User: How can an antibody grip a site that combines a serine-rich tail, small nonpolar helix residues and exposed charges? The target is the actinomycete acyl carrier protein MbtL.

Target: MTSSPSTVSTTLLSILRDDLNIDLTRVTPDARLVDDVGLDSVAFAVGMVAIEERLGVALSEEELLTCDTVGELEAAIAAKYRDE

Starting Fv: VH: QVQLVESGGGVVRPGRSLRLSCAASGFTLREHDMNWVRQAPGKGLEWVAYIFAELGTKYYRDSVKGRFTISRDDSKNTLYLQMNSLRTEDTAVYYCARFDAFYDPNGRYVQILDVWGLGTTVTVSS VL: DIVMTQSPLSLSVTPGEPASISCRSSQSLLGSKGKNFLDWYLQKPGHSPQLLIYLASNRFSGVPDRFSGSGSGTEYTLKISRVEAEDVGVYYCMQDLELPLTFGQGTKLEIK

In silico complex, binder last:
């Protein structure tokens, strides 16, 4: 099986739960990264390192500034992962 | 073997609702981005709605936004399209289609609509 | 939205002769890593669509080598070196660079 049809979503959820200790019951597409999920700047930096380690992609500061919700972050990561 | 089977089409009057189902077998629906694509009689293919794997972030073409809802039931391995406030221009064969992603032999990331259902026909007429 | 424009919309070909179908996009489909986010599909009469070519030029598994794709940016071409009876149907280009996903109008291929 060479297919990995949604590695971005699965990886993002595992990072939130396992690396950042986020309760996934609070994680919906519309959940705000800071206000609802509770990511501070340190947690955000840890999460981006984990994404780079597992998916080989890094978001620019400009790309991160456009992300307010979990869904927007997922879409930004997915776009960068697709362009690999 | 991987298969998608749509159902729930029919003939309805404008303003009414229908719910389409897409039963998946041979793979776990939740693990794939899924799409609805429609084809009006004698016309080309038109993308309708998208749902991301896992989190289920949803996107719609403008002409159906607010009227149609894509969703899935993971326990039934089934994708849905709830169609409200139907209009005559919604008349079409509706397909569900799976996005599959893989690395090709050259190491390039590829995402394609590799599995399509058989289609279910929706006719909206007065 | 990215508009996909195909030509011709209809094509009648003698068996064994070549066929060529063009697809133009309203903006570049070329990604920063050199991928062209353009796929080709065939819908045979009475069937759902099936993938032929992905990323502009790569044949999908099981697609005969008489099918080839080329192009970059905003201009793409699907060629059939020798048309066979089984090639009858409607050919669509599709971009998947961004949502909404958009298809060309389709090119109906018929046998003379």
């Amino acid at each position: 099986m060479t297919s990995s049809p949604s590695t971005v979503s699965t990886t993002l959820l595992s990072i939130l739960r396992d690396d950042l200790n986020i309760d996934l019951t609070r994680v919906t597409p519309d959940a705000r990264l800071v206000d609802d999920v509770g990511l501070d700047s340190v947690a955000f930096a840890v999460g981006m390192v984990a994404i780079e380690e597992r998916l080989g992609v890094a978001l620019s500061e400009e790309e991160l500034l456009t992300c307010d919700t979990v869904g927007e972050l997922e879409a930004a990561i997915a776009a960068k992962y697709r362009d690999e | 073997q991987v298969q998608l089977v749509e159902s729930g089409g029919g003939v309805v009057r404008p303003g009414r609702s229908l719910r389409l189902s897409c039963a998946a077998s041979g793979f776990t629906l939740r693990e794939h981005d899924m799409n609805w694509v429609r084809q009006a009689p004698g016309k080309g293919l038109e993308w309708v709605a998208y749902i991301f794997a896992e989190l289920g972030t949803k996107y719609y073409r403008d002409s159906v936004k607010g009227r149609f809802t894509i969703s899935r039931d993971d326990s039934k391995n089934t994708l849905y399209l709830q169609m409200n406030s139907l209009r005559t221009e919604d008349t079409a064969v509706y397909y569900c289609a799976r996005f599959d992603a893989f690395y090709d032999p050259n190491g390039r990331y590829v995402q394609i609509l590799d599995v399509w259902g058989l289609g279910t026909t929706v006719t909206v007429s007065s | 939205d990215i508009v996909m424009t195909q030509s011709p919309l209809s094509l009648s070909v003698t068996p064994g002769e070549p066929a060529s179908i063009s697809c133009r996009s309203s903006q570049s489909l070329l990604g920063s890593k050199g991928k062209n986010f353009l796929d080709w599909y065939l819908q045979k009469p009475g069937h759902s669509p099936q993938l032929l070519i992905y990323l502009a030029s790569n044949r999908f598994s099981g697609v005969p080598d008489r099918f080839s794709g080329s192009g970059s940016g905003t201009e793409y071409t699907l060629k059939i070196s020798r048309v066979e009876a089984e090639d009858v149907g409607v050919y669509y280009c599709m971009q998947d660079l961004e949502l909404p996903l958009t298809f060309g109008q389709g090119t109906k291929l018929e046998i003379k």

Reply: It must cover nonpolar surface while finding partners for the polar groups it takes out of water. Initially, heavy CDR2 meets target Ser9, Pro29 and Glu74, heavy CDR3 reaches the tail, and both chains surround target Arg82. All structures and binding effects here come from computation, not experiment. Numbering is sequential along each chain, and binder residues are marked heavy or light.

User: Can the heavy E54R + light F37Y mutant out-bind the starting design?

Reply: No, it is predicted to fall short. Heavy Glu54 originally rests against target Ser9, and light Phe37 against target Arg82. The mutant cannot be placed reliably, so neither the charge reversal nor the added hydroxyl can be singled out.

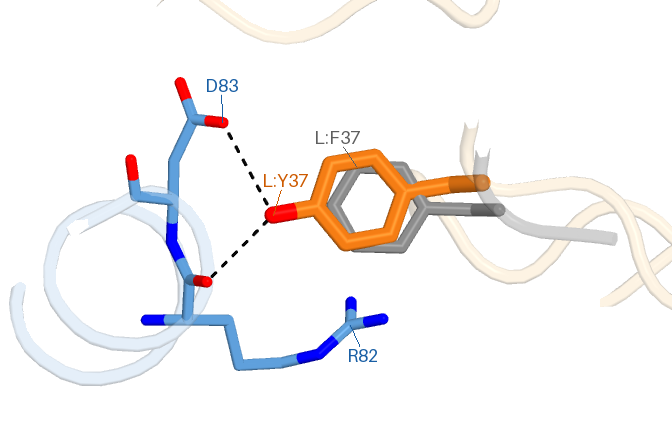
Light F37Y near target Arg82 and Asp83, with the old side chain gray, the new orange and target residues blue. Each close-up shows one of several predicted models, with close polar atoms joined by dashes; only those that persist from model to model count as bonds in the text.

User: Say what heavy A101D does to the interaction.

Reply: It tightens the modelled interaction and is carried forward. Heavy Asp101 keeps alanine's backbone pairing with target Ser4 and adds a hydrogen bond to that residue through its own backbone. Heavy Phe102 and light Phe60 also reach target Met1. Aspartate may help by shaping the loop against the polar tail.

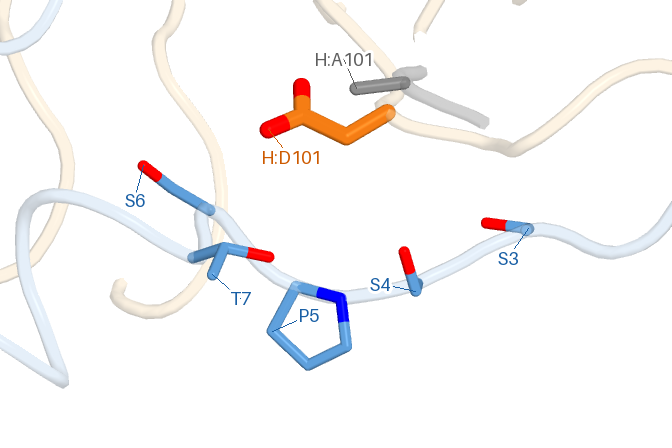
Heavy A101D beside target Ser3 through Thr7.

User: Does heavy H32Y + light L99F bring stronger predicted binding than the running best?

Reply: Yes, stronger binding is predicted, and both substitutions stay. Heavy His32 only grazes the tail, whereas the larger tyrosine ring lies against target Ser4 and Pro5. Light position 99 has no lasting contact before or after, though that does not rule out a contribution.

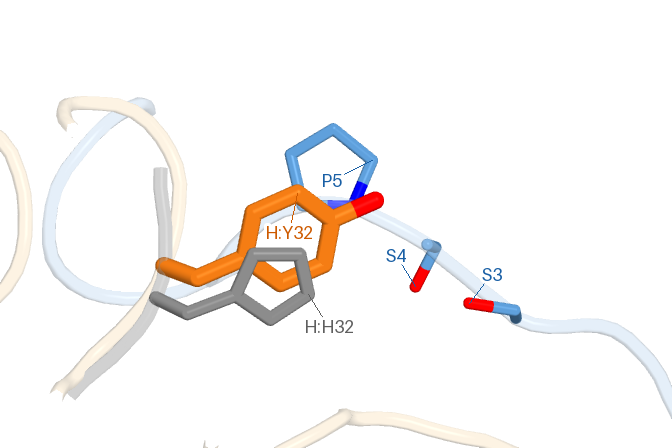
Heavy H32Y beside target Ser3, Ser4 and Pro5.

User: Would one expect heavy D101R to bind less well?

Reply: Yes, weaker binding is predicted. Arginine retains the backbone pairing with target Ser4 and touches Ser6, but heavy Thr57 leaves target Pro29. A long, positive side chain may suit this loop less than a short acid.

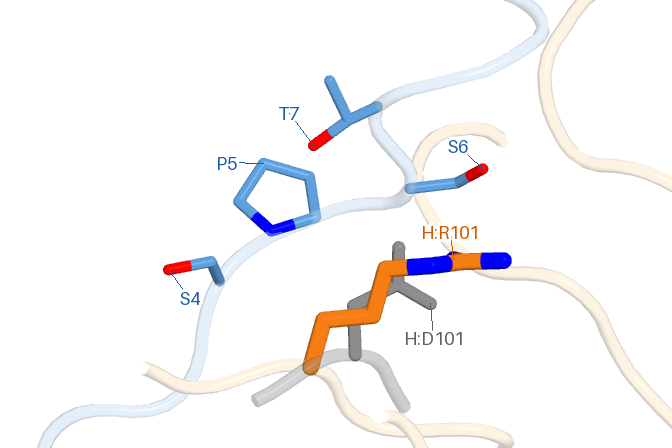
Heavy D101R beside target Ser4 through Thr7.

User: Is heavy Y32S better, worse or the same?

Reply: About the same, by prediction, so tyrosine stays. Serine gives up the packing against target Ser4 and Pro5, which suggests that those ring contacts contribute little.

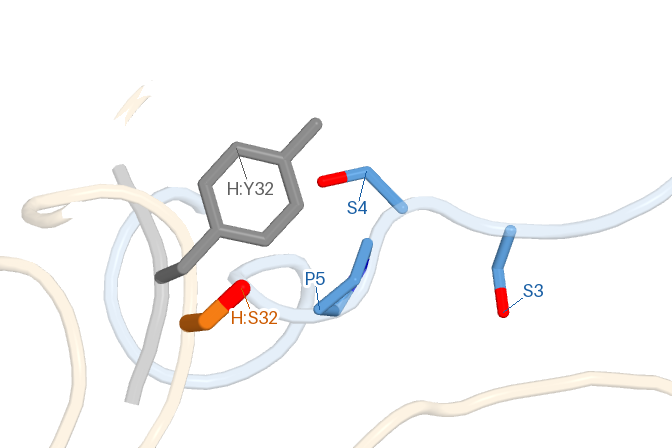
Heavy Y32S near target Ser3, Ser4 and Pro5.

User: Can heavy F99Y + D100E + Y103H with light P100S out-bind the running best?

Reply: Yes, it is predicted to, and the whole set is kept. Heavy Glu100 still touches target Ser3 but lacks aspartate's hydrogen bonds to Ser3 and Ser4, and heavy His103 loses tyrosine's bond to target Tyr81. Heavy position 99 and light position 100 make no stable contact either way.

Meanwhile, heavy Thr57 leaves target Pro29, and light Phe99 settles onto target Ala75, Ala78 and Arg82. That new packing may outweigh the lost bonds, but no single substitution can be credited.

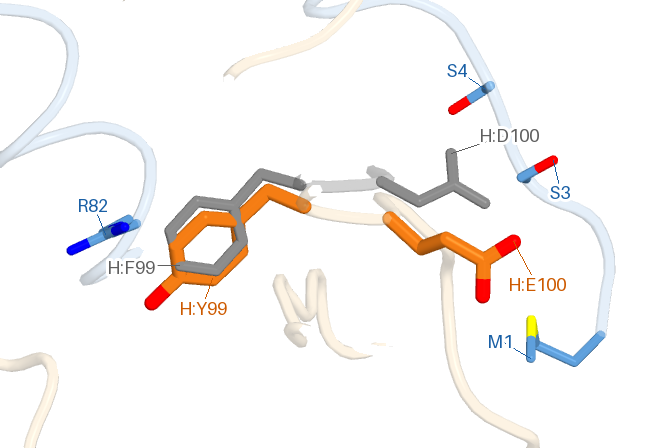
Heavy D100E + F99Y with target Met1, Ser3, Ser4 and Arg82.

User: What does heavy Y109H + light F99T do to the interaction?

Reply: It loosens the computed interaction. Heavy His109 hydrogen-bonds to the backbone of target Tyr81 but loses tyrosine's packing against Arg82. Light Thr99 trades the ring's contacts with target Ala75, Ala78, Ala79 and Arg82 for a hydrogen bond to Arg82. Other bonds come and go, and the polar gains apparently fail to repay the lost packing.

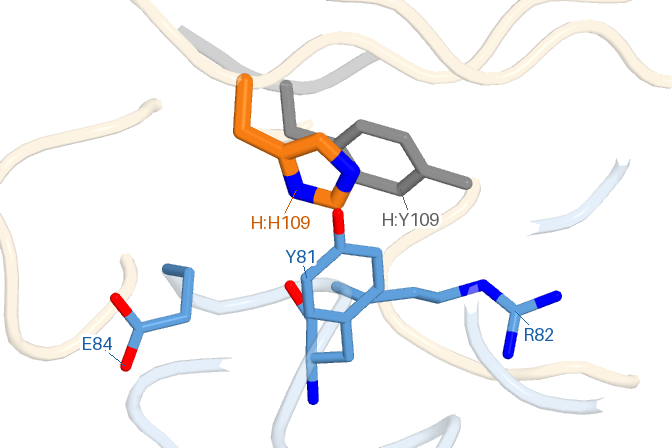
Heavy Y109H beside target Tyr81, Arg82 and Glu84.

User: Does heavy L55M strengthen modelled binding?

Reply: No, predicted binding weakens. Leucine nestles among target Val27, Thr28, Pro29, Val70 and Glu74. Methionine reaches target Leu12 and Leu13 but abandons Thr28 and Pro29. Both side chains are hydrophobic, so shape or flexibility probably makes the difference.

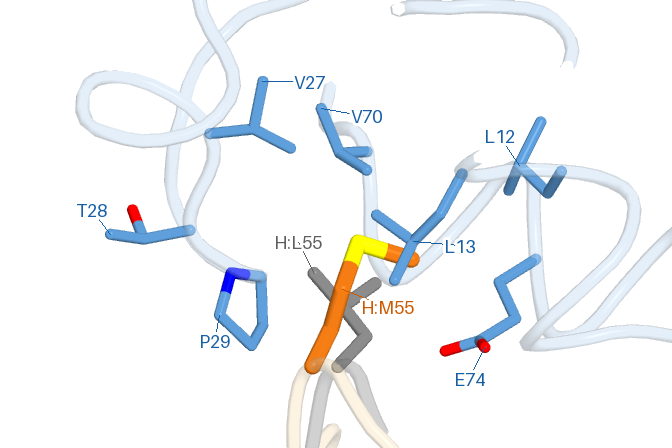
Heavy L55M among target Leu12, Leu13, Val27, Pro29 and Val70.

User: Would one expect heavy D33T + light L97I to bind less well?

Reply: Yes, weaker binding is expected. Heavy position 33 loses its faint touch on target Ser6, while light position 97 goes from brushing target Arg82 to bonding it through the backbone. The cost may lie nearby, where heavy Tyr32 leaves target Pro5 and light Phe99 leaves target Ala78.

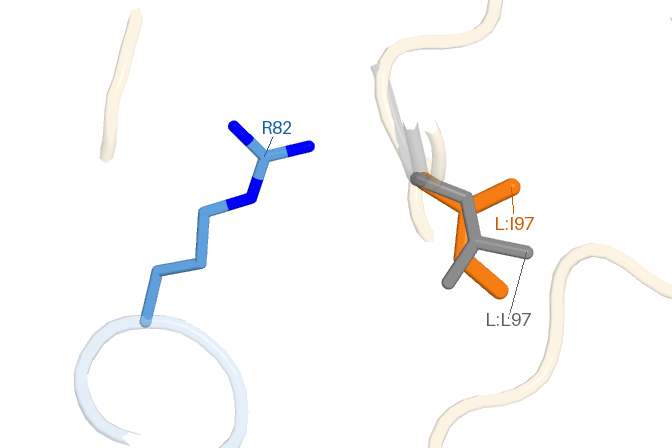
Light L97I beside target Arg82.

User: Is heavy F52H + G56V better, worse or the same?

Reply: Far worse, by prediction. Heavy Phe52 covers target Glu74, Ala75 and Ala78, and heavy Gly56 skims target Pro29. The mutant has no dependable bound arrangement, so a too-polar ring or a crowded turn can only be conjectured.

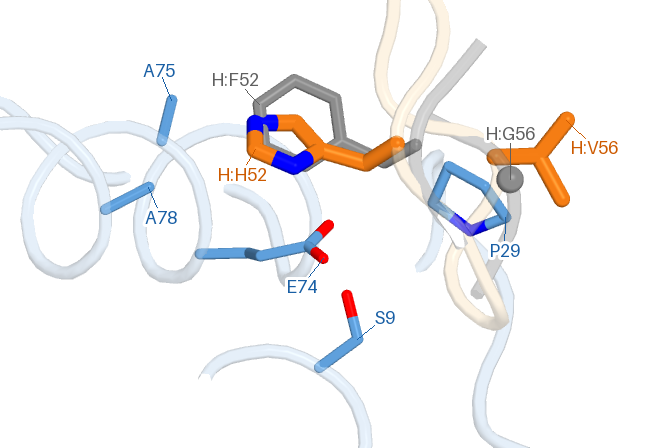
Heavy F52H + G56V near target Pro29, Glu74, Ala75 and Ala78.

User: Can light K35S + E98S out-bind the running best?

Reply: No, it is computed to fall short. Light Lys35 hydrogen-bonds to the backbone of target Arg82, which serine seems too short to reach. Light position 98 only grazes that arginine in either form, making the lysine the likelier loss.

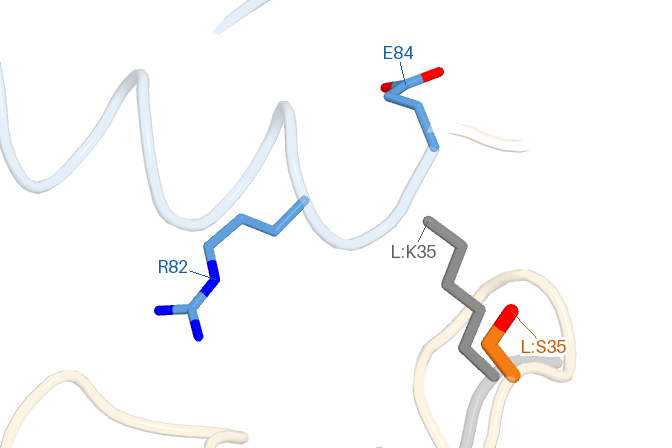
Light K35S near target Arg82 and Glu84.

User: Say what heavy Y32A + D101L does to the interaction.

Reply: It loosens the modelled interaction. Heavy Ala32 drops the contacts with target Ser4 and Pro5. Heavy Leu101 keeps the backbone pairing with target Ser4, loses the additional bond, and leans on Ser4 and Tyr81. Among other shifts, heavy Arg98 releases target Ser3. Since serine is tolerated at heavy position 32, the bulky leucine is the stronger suspect.

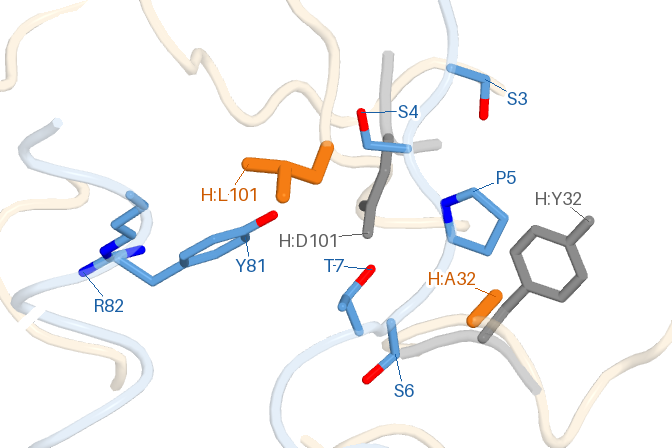
Heavy Y32A + D101L with target Ser3, Ser4, Pro5 and Tyr81.

User: Does heavy H103G + light F99Q bring stronger computed binding?

Reply: No, predicted binding weakens. Heavy position 103 has no lasting contact either way. Light Gln99 merely brushes the alanine-rich patch that phenylalanine covers, and heavy Leu55 leaves target Glu74. An amide probably suits those methyl groups poorly, though glycine could also slacken its own loop.

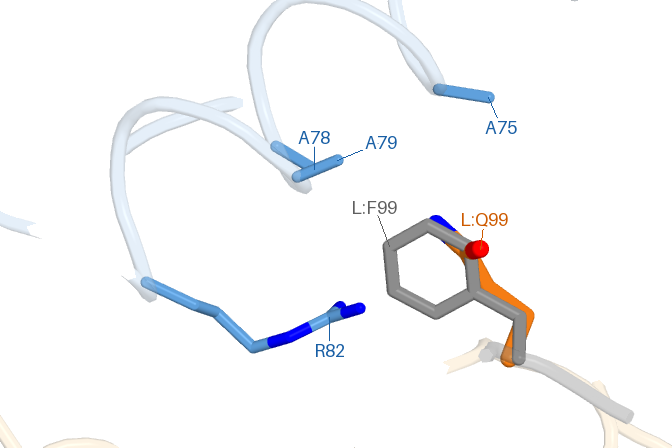
Light F99Q beside target Ala75, Ala78, Ala79 and Arg82.

User: Would heavy D101G + light F99L be expected to bind less well?

Reply: No, comparable binding is predicted, and the running best stands. Heavy Gly101 loses the backbone pairing but keeps a hydrogen bond to target Ser4. Light Leu99 retains only a slight touch on target Ala75, while heavy Thr57 regains target Pro29. The contacts do not readily explain the tie, and the substitutions may offset each other.

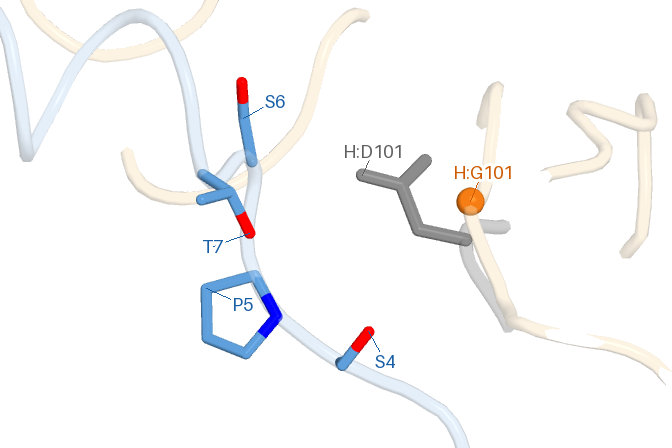
Heavy D101G beside target Ser4 through Thr7.

User: Is heavy R30I + A53S better, worse or the same?

Reply: Better, as modelled, and both are kept. Heavy Ser53 preserves alanine's backbone bond to target Ser9 and adds a hydrogen bond to Ser6. The heavy Leu55 backbone now bonds target Ser9 too. A small hydroxyl plausibly suits these serines, although heavy position 30, without stable contact before or after, could help indirectly.

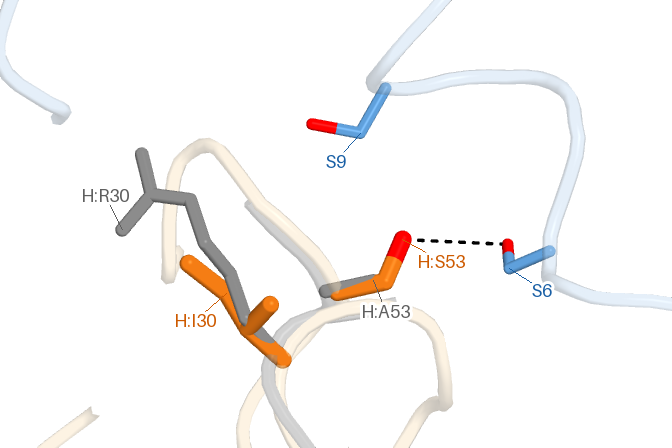
Heavy R30I + A53S with target Ser6 and Ser9.

User: Can heavy L55I + D101L with light D96N + F99Y out-bind the running best?

Reply: No, it is predicted to fall far short. Heavy Ile55 shifts from target Val27 and Thr28 toward Ser9, Leu12 and Leu13. Heavy Leu101 exchanges the backbone pairing with target Ser4 for contact with Tyr81. Light Asn96 keeps its backbone bond to target Arg82 but removes a nearby negative charge. Light Tyr99 replaces ring packing with a bond to the backbone of target Ala79. Any of these could contribute.

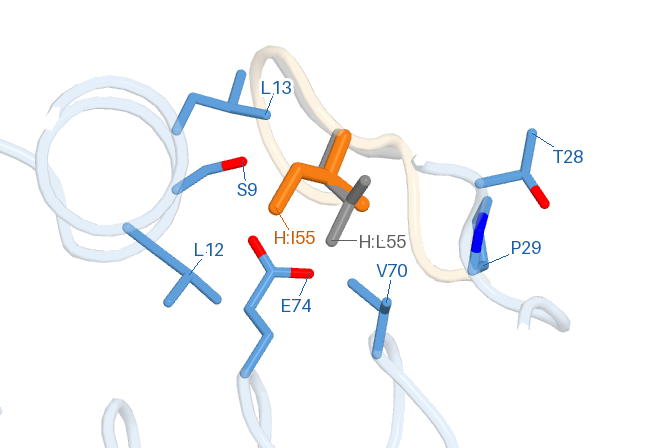
Heavy L55I among target Ser9, Leu12, Leu13, Pro29 and Val70.

User: What does heavy F52K + E54N do to the interaction?

Reply: It greatly loosens the computed interaction. Heavy Lys52 still touches target Glu74 but uncovers Ala75 and Ala78. Heavy Asn54 hydrogen-bonds to target Ser9 and Thr10, where glutamate only packs, yet heavy Tyr50, Thr57 and Tyr59 all lose contacts. The missing ring may unseat the loop.

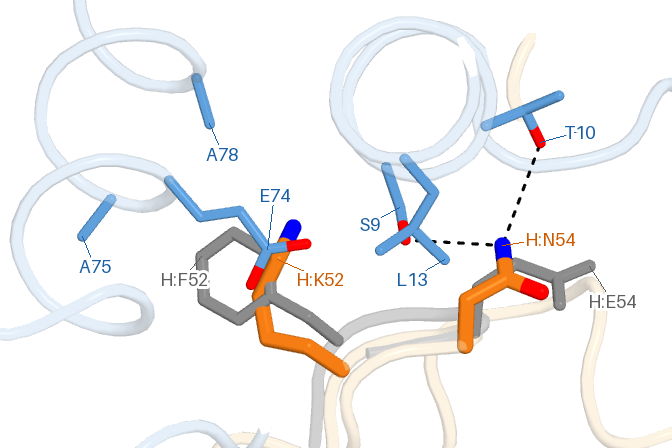
Heavy F52K + E54N near target Ser9, Thr10, Glu74, Ala75 and Ala78.

User: Which design is best overall?

Reply: The one carrying heavy R30I + H32Y + A53S + F99Y + D100E + A101D + Y103H and light L99F + P100S. It is predicted to bind far better than the start, with a confidently modelled interface.

Final Fv: VH: QVQLVESGGGVVRPGRSLRLSCAASGFTLIEYDMNWVRQAPGKGLEWVAYIFSELGTKYYRDSVKGRFTISRDDSKNTLYLQMNSLRTEDTAVYYCARYEDFHDPNGRYVQILDVWGLGTTVTVSS VL: DIVMTQSPLSLSVTPGEPASISCRSSQSLLGSKGKNFLDWYLQKPGHSPQLLIYLASNRFSGVPDRFSGSGSGTEYTLKISRVEAEDVGVYYCMQDLEFSLTFGQGTKLEIK

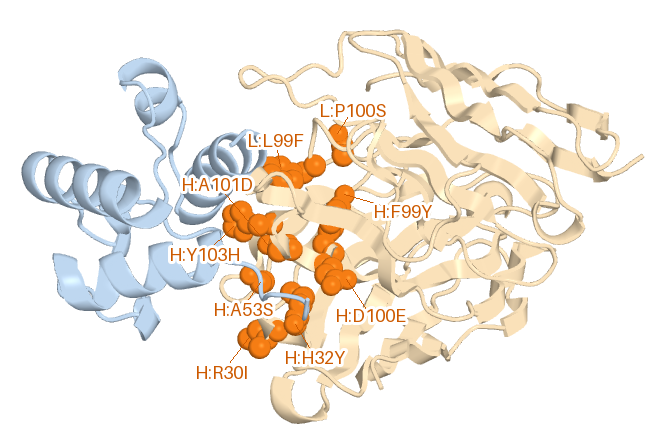
The final complex, with the target pale blue, the binder pale orange and substituted side chains as orange spheres.

User: What does this target want from a binder?

Reply: The predictions favor nonpolar cover: leucine at heavy 55 against target Val27, Pro29 and Val70, and phenylalanine at heavy 52 and light 99 over the helix alanines. The evidence for both rings comes from combined substitutions, and one mutant with light Leu99 ties.

Along the target's serines, they favor compact residues that hydrogen-bond, with heavy Ser53 using its hydroxyl and backbone, and heavy Asp101 its backbone. Around target Arg82, they favor keeping aromatic heavy Tyr109, long light Lys35 and acidic light Asp96. Heavy position 32 is more forgiving.

They disfavor bulky residues at heavy 101, reshaping heavy Leu55, and polar replacements for the phenylalanines over the helix, even when new hydrogen bonds appear.